Mutational analysis of a minibinder designed against 1,4-dihydroxy-2-naphthoyl-CoA hydrolase

The target was 1,4-dihydroxy-2-naphthoyl-CoA hydrolase from Prochlorococcus marinus: MNPENWLLLRRVVRFGDTDAAGVMHFHQLFRWCHESWEESLESYGLNPADIFPGSRKSEVTPEVALPIIHCQADFRRPIHTGDALAMELRPERLNPNSFQVHFEFRCEEQIAAHALIRHLAINAQTRHRCALPEGIDRWLEASGVGKIGSI

The starting design was a 74-residue minibinder: GDDDDDDKIWFALAVESRKGGSIRLEVYVLPVASEEEMERIVRKYLSKGAKVKVERLPKGFEFTFSSLLRFLSS

Here is the predicted structure of the unmutated complex.
């Protein structure tokens, strides 16, 4: 299975994503980041109801919560309504209890922004740190295969 | 350990700075021993010319993606 199937995504910037000057709102970048991570998990084959709470059928909350403990973004070029964005996700395991995802946004083959979101795994009931959900662990491992740099 | 964090005060801290021609936005979710400690952290970022936004989080608050969006949009 080719990791590009769940690590490369595309979006077109819509009017609702931008301010009056036609430039993307800063918080919108993180929305695209999180949405693309969710899409990546689904494309890999995970069921969102096993990871994220709040499903209409969710009388059962996932055992592991994944709160955000840090995020950052670098805005190098303005992003405007109508821009076609190529997105690349680069997941990274940090330790047994946490991971992060780097997000690279390109417009016309130039880097427009880079972002990162970092998650900590905690037991949803006790709130103590715990192991990553099995699905996330598999996704991280599968996403790391073939990330050998060109020689 | 983890039990020590129950006595801590939790904050969301957003820091916006400029590096050359780009803008950097950083968001931290962090515990501190006191409000004075958070004030010292904020002053340090301000002294470097950054724009800072801080919000105290309720005890037991889980900082989710929707929390992040609300924090940044307010």
């Amino acid at each position: 299975m080719n990791p590009e199937n769940w690590l490369l995504l595309r979006r077109v910037v819509r009017f609702g994503d931008t301010d009056a000057a036609g430039v993307m709102h800063f918080h919108q970048l993180f929305r695209w980041c999180h949405e693309s991570w969710e899409e990546s998990l689904e494309s890999y084959g995970l069921n969102p109801a096993d990871i994220f709470p709040g499903s209409r059928k969710s009388e059962v909350t996932p055992e592991v919560a994944l709160p955000i403990i840090h995020c950052q973004a670098d805005f190098r070029r303005p992003i405007h309504t109508g821009d076609a964005l190529a997105m690349e996700l680069r997941p990274e395991r940090l330790n047994p209890n946490s991971f992060q995802v780097h997000f690279e946004f390109r417009c016309e083959e130039q880097i427009a922004a880079h972002a990162l979101i970092r998650h900590l795994a905690i037991n949803a009931q006790t709130r103590h740190r715990c192991a990553l959900p099995e699905g996330i662990d598999r996704w991280l491992e599968a996403s790391g295969v073939g990330k050998i740099g060109s020689i | 350990g983890d039990d020590d964090d129950d006595d801590k005060i939790w904050f969301a801290l957003a820091v916006e700075s400029r590096k050359g021609g780009s803008i950097r936005l950083e968001v931290y979710v962090l515990p501190v021993a006191s409000e004075e400690e958070m004030e010292r952290i904020v002053r340090k970022y301000l002294s470097k010319g950054a724009k800072v936004k801080v919000e105290r989080l309720p005890k037991g608050f889980e900082f989710t993606f929707s929390s992040l969006l609300r924090f940044l949009s307010s």

All structures and binding effects described here were predicted by computation, and none was measured. Target residues are always identified as such, and all others belong to the binder.

The site centred on target strand I69–F75. The binder's second strand paired with it, I23, L25, V27 and V29 forming backbone hydrogen bonds to target F75, A73, C71 and I69, respectively. Between them, R24, E26 and Y28 met target D74, Q72 and H70. The binder's third helix laid F65, L68, L69 and L72 against a patch that included target H27, F30, R31 and H34, while the preceding loop touched target P67 and I68. Each variant was made from, and compared with, the best design at that point, termed the reference.

1. The double mutation G1→S + E62→L in the binder was predicted to strengthen binding to the target. Position 1 made no lasting contact in either form. In the loop, E62 had rested on target P67, whereas L62 lay against target I122 and R127, and the G60 backbone gained a hydrogen bond to that arginine. Leucine plausibly suited the aliphatic parts of these side chains, although its effect was not isolated. This variant became the reference.

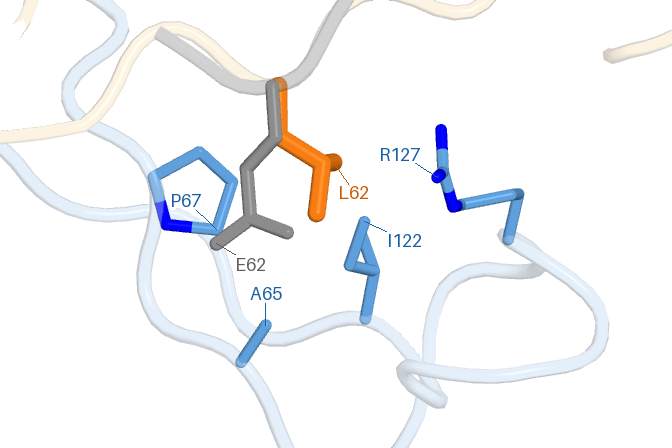
E62→L beside target A65, P67, I122 and R127, with the old side chain in gray, the new one in orange and target residues in blue. These views use one predicted model apiece and draw its polar contacts as dashes; the text goes by what most predictions agree on, which may be fewer bonds.

2. S22→I + F61→L + S67→D gave what was predicted to be a better binder than the reference. S22 had touched target R76 alone, and the larger, branched I22 reached target D74 as well. Position 61 lost a marginal contact with target R127, and position 67 stayed off the interface. Fuller coverage of the target strand may have helped, but the mutations were not separated here. All three were carried forward.

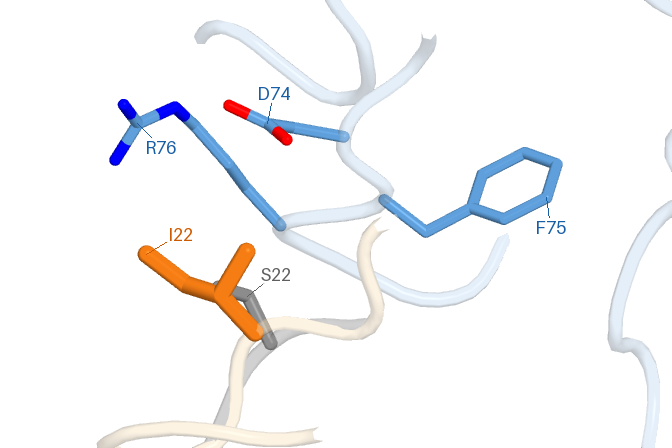
S22→I with target D74, F75 and R76.

3. Computed affinity following L25→F + V27→Q turned out far lower. F25 kept the leucine's contact with target F30 and added target F26, while Q27 retained the valine's backbone bonds and its packing against target C71. Nearby, I22 parted from target R76 and E26 from target Q72. Enclosing a polar amide where valine had been may have been costly, although the contacts alone did not explain so large a decline.

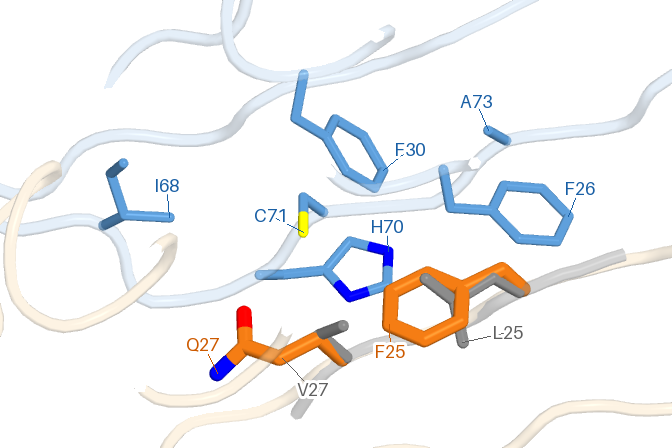
L25→F + V27→Q with target F26, F30, I68, H70, C71 and A73.

4. For the R40→E + F65→L variant, the modelled interface bound slightly better. Position 40, in the second helix, had no stable target contact. In the third helix, F65 had touched target F30, R31, H34 and I68, of which L65 kept only R31 and H34. Meanwhile S73 gained contact with target H27, so the smaller side chain may have let the helix settle differently. Both mutations entered the reference.

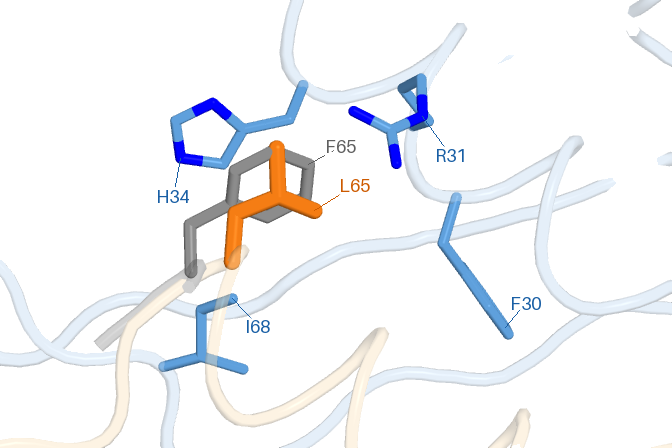
F65→L with target F30, R31, H34 and I68.

5. The strand mutations W10→F + I22→S were predicted to leave binding essentially as it was. Neither aromatic residue at position 10 engaged the target. Restoring serine at 22 exchanged packing against target D74 and R76 for glancing contacts with target F75 and R76. This cautioned against crediting isoleucine alone for the gain in variant 2. The reference was retained.

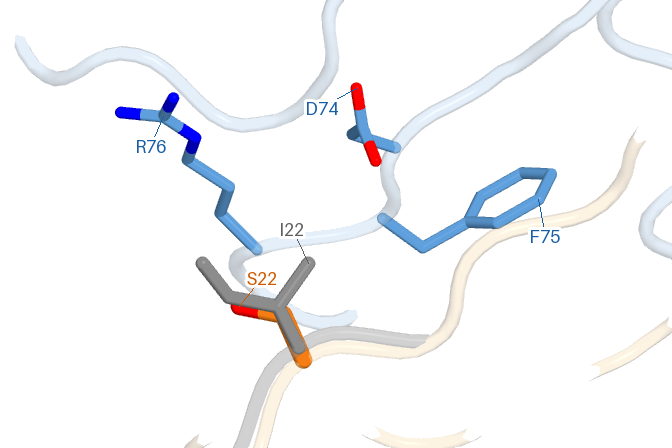
I22→S with target D74, F75 and R76.

6. With F63→M + T64→W, the binder was expected to be on par with the reference. M63 preserved the loop's backbone hydrogen bond to target I68. Whereas T64 had only grazed that residue, the large W64 ring spread over target P53, A65 and L66. The backbone bond between V29 and target I69 was lost, however, which may have offset the added packing. Neither mutation was kept.

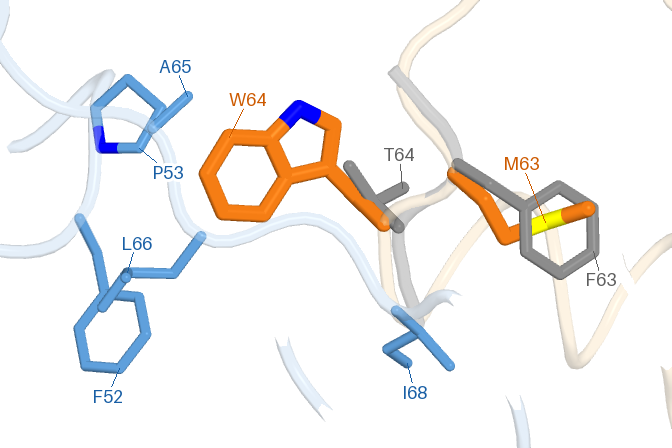
F63→M + T64→W with target F52, P53, A65, L66 and I68.

7. Predicted affinity following I23→A + L25→F + E26→D was about unchanged. A23 kept its backbone bond but no longer covered target F26 and F75. F25 left target F30 and took up those same rings, suggesting that a larger neighbour could compensate for a smaller one. D26 added hydrogen bonds to target H70 and Q72, while L69 and S73 lost target H27. The reference stood.

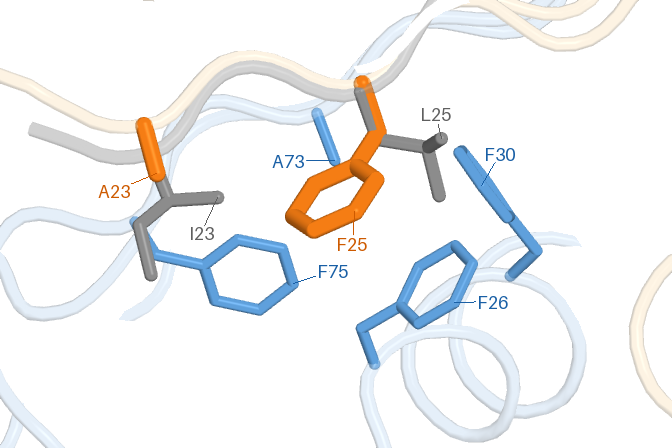
I23→A + L25→F with target F26, F30, A73 and F75.

8. For the Y28→I + S73→T variant, the computed interface bound much as before. Y28 had lain against target H70, whereas I28 only brushed target I69 and H70. E26 gained packing and a hydrogen bond with that histidine, perhaps standing in for the tyrosine. T73 touched target H27 as serine had. The mutations were not adopted.

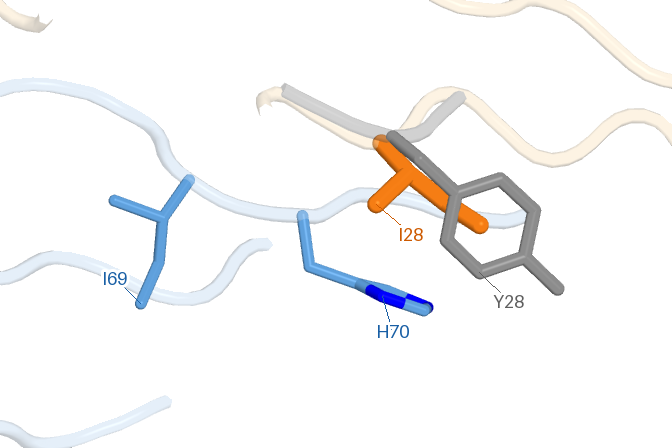
Y28→I with target I69 and H70.

9. The isomeric mutation L25→I, with the reversion E40→R, left predicted binding about the same. I25 held the backbone bond to target A73 but leaned on target F75 instead of F30, trading one aromatic partner for another. Position 40 again made no lasting contact, and its charge appeared to matter little. The reference kept L25 and E40.

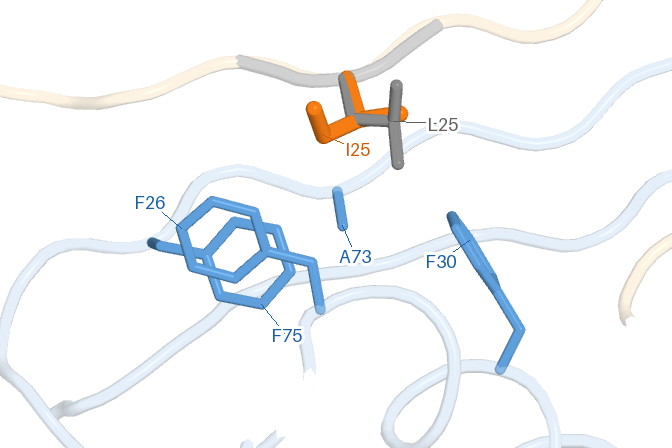
L25→I with target F26, F30, A73 and F75.

10. V27→Y + V29→M + T64→V yielded a design predicted to bind more poorly than the reference. Y27 extended the valine's packing from target C71 to target I68, I69 and H70. M29 maintained the contacts with target I69, and V64, like threonine, scarcely reached target I68. Since the strand's backbone bonds survived, crowding by the larger side chains was a possible cause.

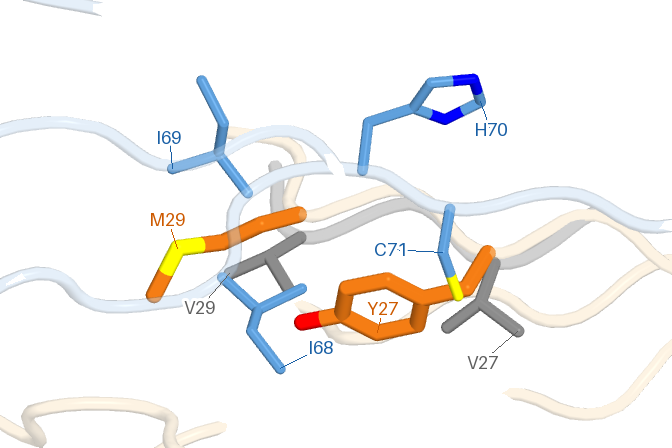
V27→Y + V29→M with target I68, I69, H70 and C71.

11. Modelled affinity following L25→I + D67→S showed no real change. I25 moved from target F30 to target F26 and F75, while I23 gave up target F26, so hydrophobic contact was largely redistributed. Position 67 remained clear of the target, and its negative charge seemed dispensable. Neither mutation was carried forward.

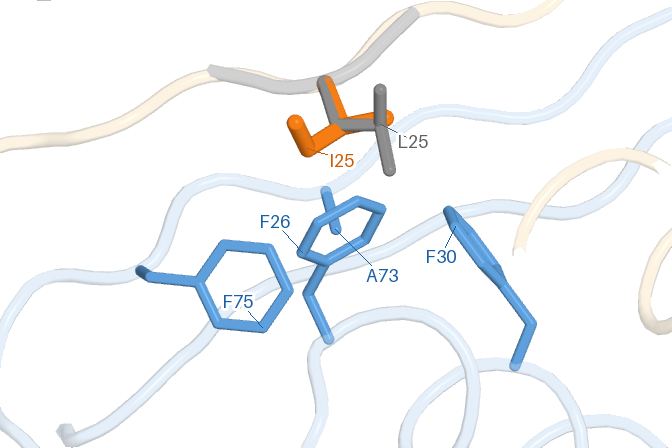
L25→I with target F26, F30, A73 and F75.

12. For the R24→K + V27→L variant, the interface was predicted to bind worse. R24 had formed a salt bridge with target D74, but K24 made only faint contact with target A73 and D74. L27 reproduced the valine's contacts. Lysine retains the charge but lacks the reach and the planar hydrogen-bonding group of arginine, making the lost bridge the likelier explanation.

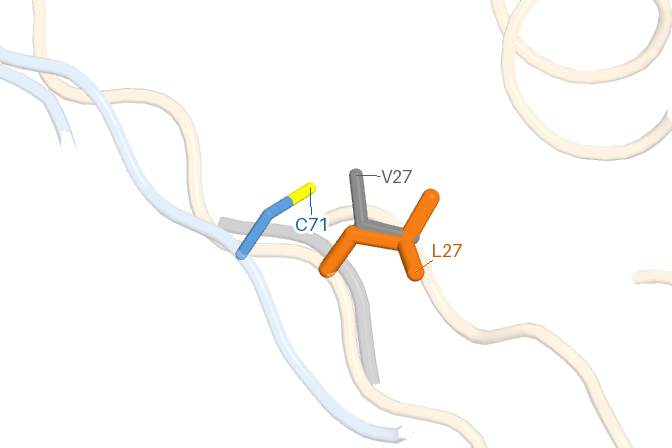
V27→L with target C71.

13. The polar ring mutations L25→H + F63→Y weakened computed binding. H25 contacted target F26 and F75 in place of F30, and I23 lost its packing against both. Y63 touched target I122 and hydrogen-bonded to target R127, but gave up the backbone bond to target I68. Either the loosened loop anchor or the disturbed hydrophobic packing could have outweighed the new contacts.

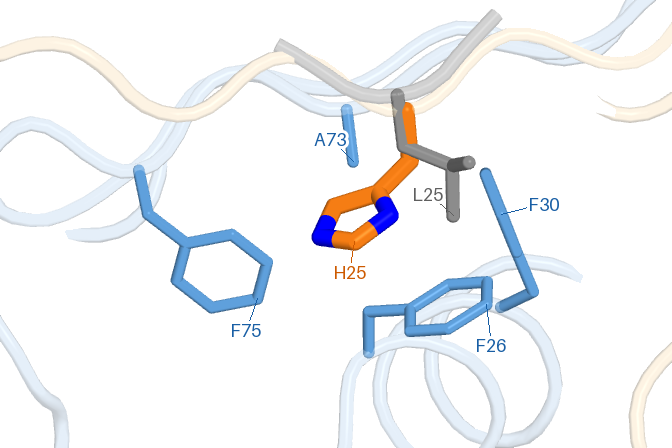
L25→H with target F26, F30, A73 and F75.

14. E26→D + F63→L produced what was expected to be a poorer binder than the reference. D26 stayed against target Q72 and gained hydrogen bonds to it and to target H70, while L63 kept the backbone bond to target I68. The V27 backbone lost its bond to target H70, and L69 and S73 left target H27. The same losses had been tolerated in variant 7, so they did not fully explain the outcome.

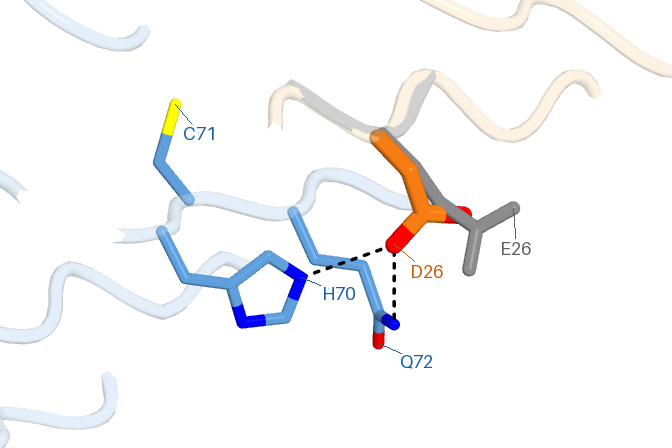
E26→D with target H70, C71 and Q72.

15. Predicted affinity following L25→V + Y28→L remained about level. V25 packed against target F26 and F75 rather than F30, and L28 took over the tyrosine's contact with target H70. Together with variant 8, this suggested that position 28 did not require an aromatic ring. The reference was unchanged.

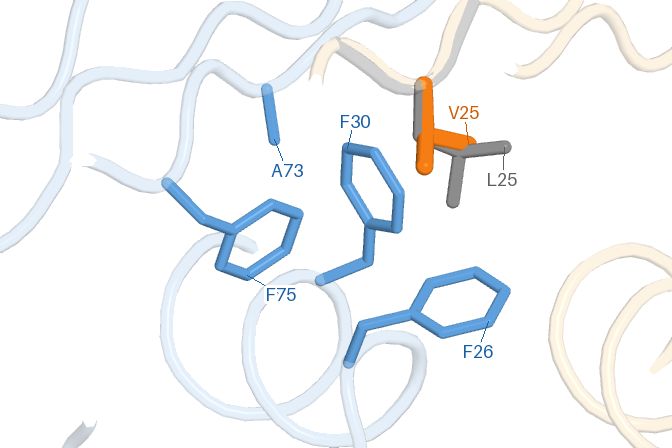
L25→V with target F26, F30, A73 and F75.

16. For the I22→V + L25→E variant, the modelled interface bound about equally well. V22 preserved the contacts with target D74 and R76. E25 kept the backbone bond to target A73 and touched target F26 instead of F30. Its methylene groups may have supplied the packing while the carboxylate stayed solvated, which would explain tolerance of a charge beside aromatic rings. Neither mutation was retained.

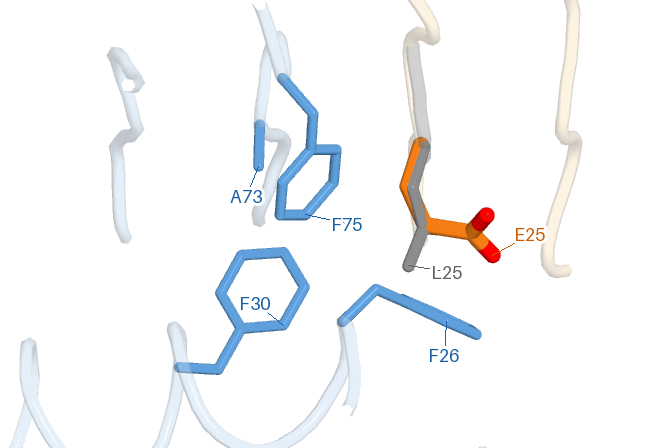
L25→E with target F26, F30, A73 and F75.

17. The aromatic mutations I22→W + I23→W + L69→H were predicted to weaken binding. W22 lay along target F75, R76 and R77, but W23 lost the isoleucine's packing against target F26 and F75, keeping only its backbone bond. H69 held target H27 and lost target R31. L25 also parted from target F30. The rings probably fitted less well than the aliphatic side chains, though no single mutation could be blamed.

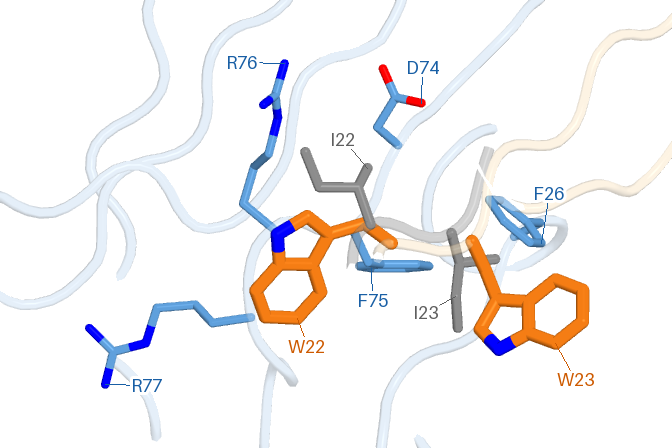
I22→W + I23→W with target F26, D74, F75, R76 and R77.

18. I23→A + V27→L gave a binder computed to be comparable to the reference. Despite its size, A23 still touched target F26 and F75, and L27 matched the valine's contacts with target H70 and C71. Tolerance of L27 here strengthened the inference that R24→K had caused the decline in variant 12. The reference was kept.

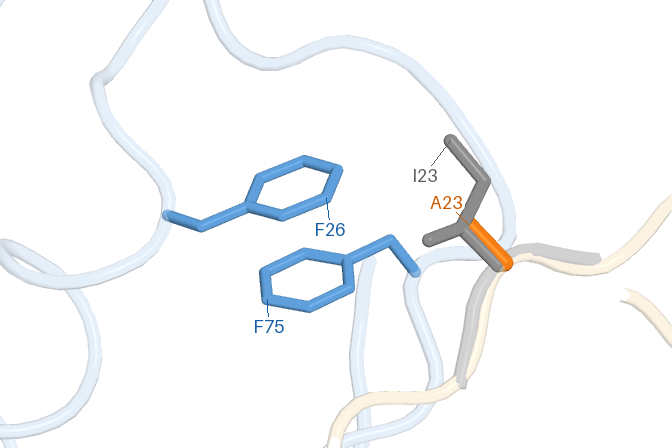
I23→A with target F26 and F75.

19. Expected affinity following K51→V + F63→L turned out much the same. Position 51, in the third strand, lay outside the interface, and L63 maintained the backbone bond to target I68. The K59 backbone replaced that of G60 in bonding to target R127, while V29 lost its backbone bond to target I69. F63→L was thus tolerated here, suggesting that the decline in variant 14 depended on the combination. Neither mutation was adopted.

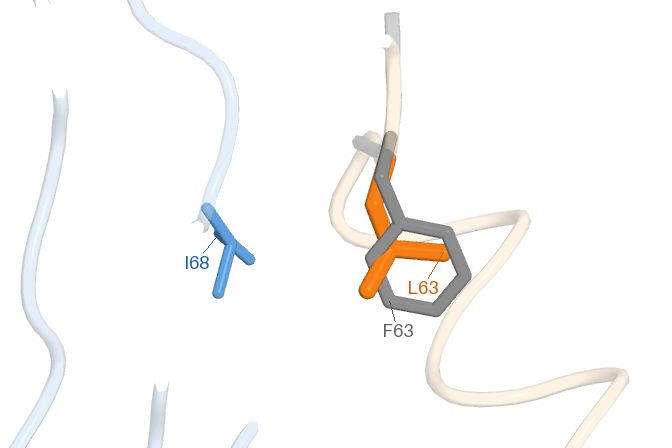
F63→L with target I68.

The best design overall was variant 4, which carried G1→S + S22→I + R40→E + F61→L + E62→L + F65→L + S67→D. It was predicted to bind far better than the starting design, and its interface was modelled with confidence.

Its sequence was: SDDDDDDKIWFALAVESRKGGIIRLEVYVLPVASEEEMEEIVRKYLSKGAKVKVERLPKGLLFTLSDLLRFLSS

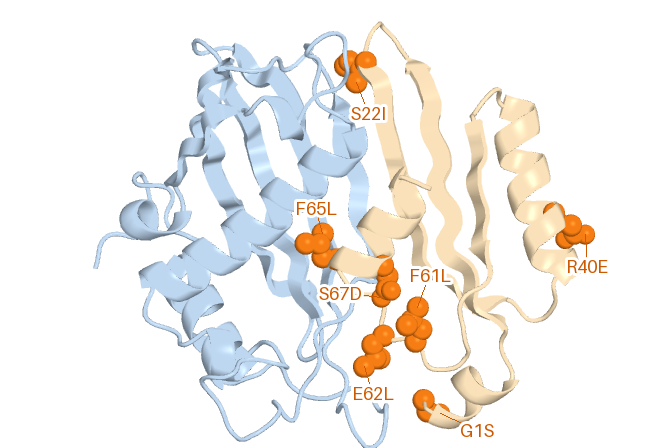
The final complex, with the target in pale blue, the binder in pale orange and side chains that differ from the start as orange spheres.

Taken together, the predictions favoured a binder strand paired with target I69–F75 through the backbones of residues 23, 25, 27 and 29. Along it, they favoured arginine at 24 opposite target D74 and a compact aliphatic residue at 27 against target C71. Isoleucine or alanine served at 23, beside target F26 and F75. Positions 22 and 28 were fairly permissive, and position 25 accepted several hydrophobic residues and even glutamate.

Beyond the strand, the favoured design placed leucine at 62 against target P67 and R127, kept the backbone bond from residue 63 to target I68, and presented helical leucines at 65, 68, 69 and 72 to target H27, F30, R31 and H34. The predictions disfavoured variants with glutamine or tyrosine at 27, lysine at 24, tryptophans at 22 and 23 together with H69, H25 paired with Y63, or D26 paired with L63. Because every variant combined mutations, these preferences remained inferences. On the whole, modest hydrophobic side chains that preserved the backbone pairing and the salt bridge fared best in the models, and variants that added contacts through bulky rings brought no predicted gain.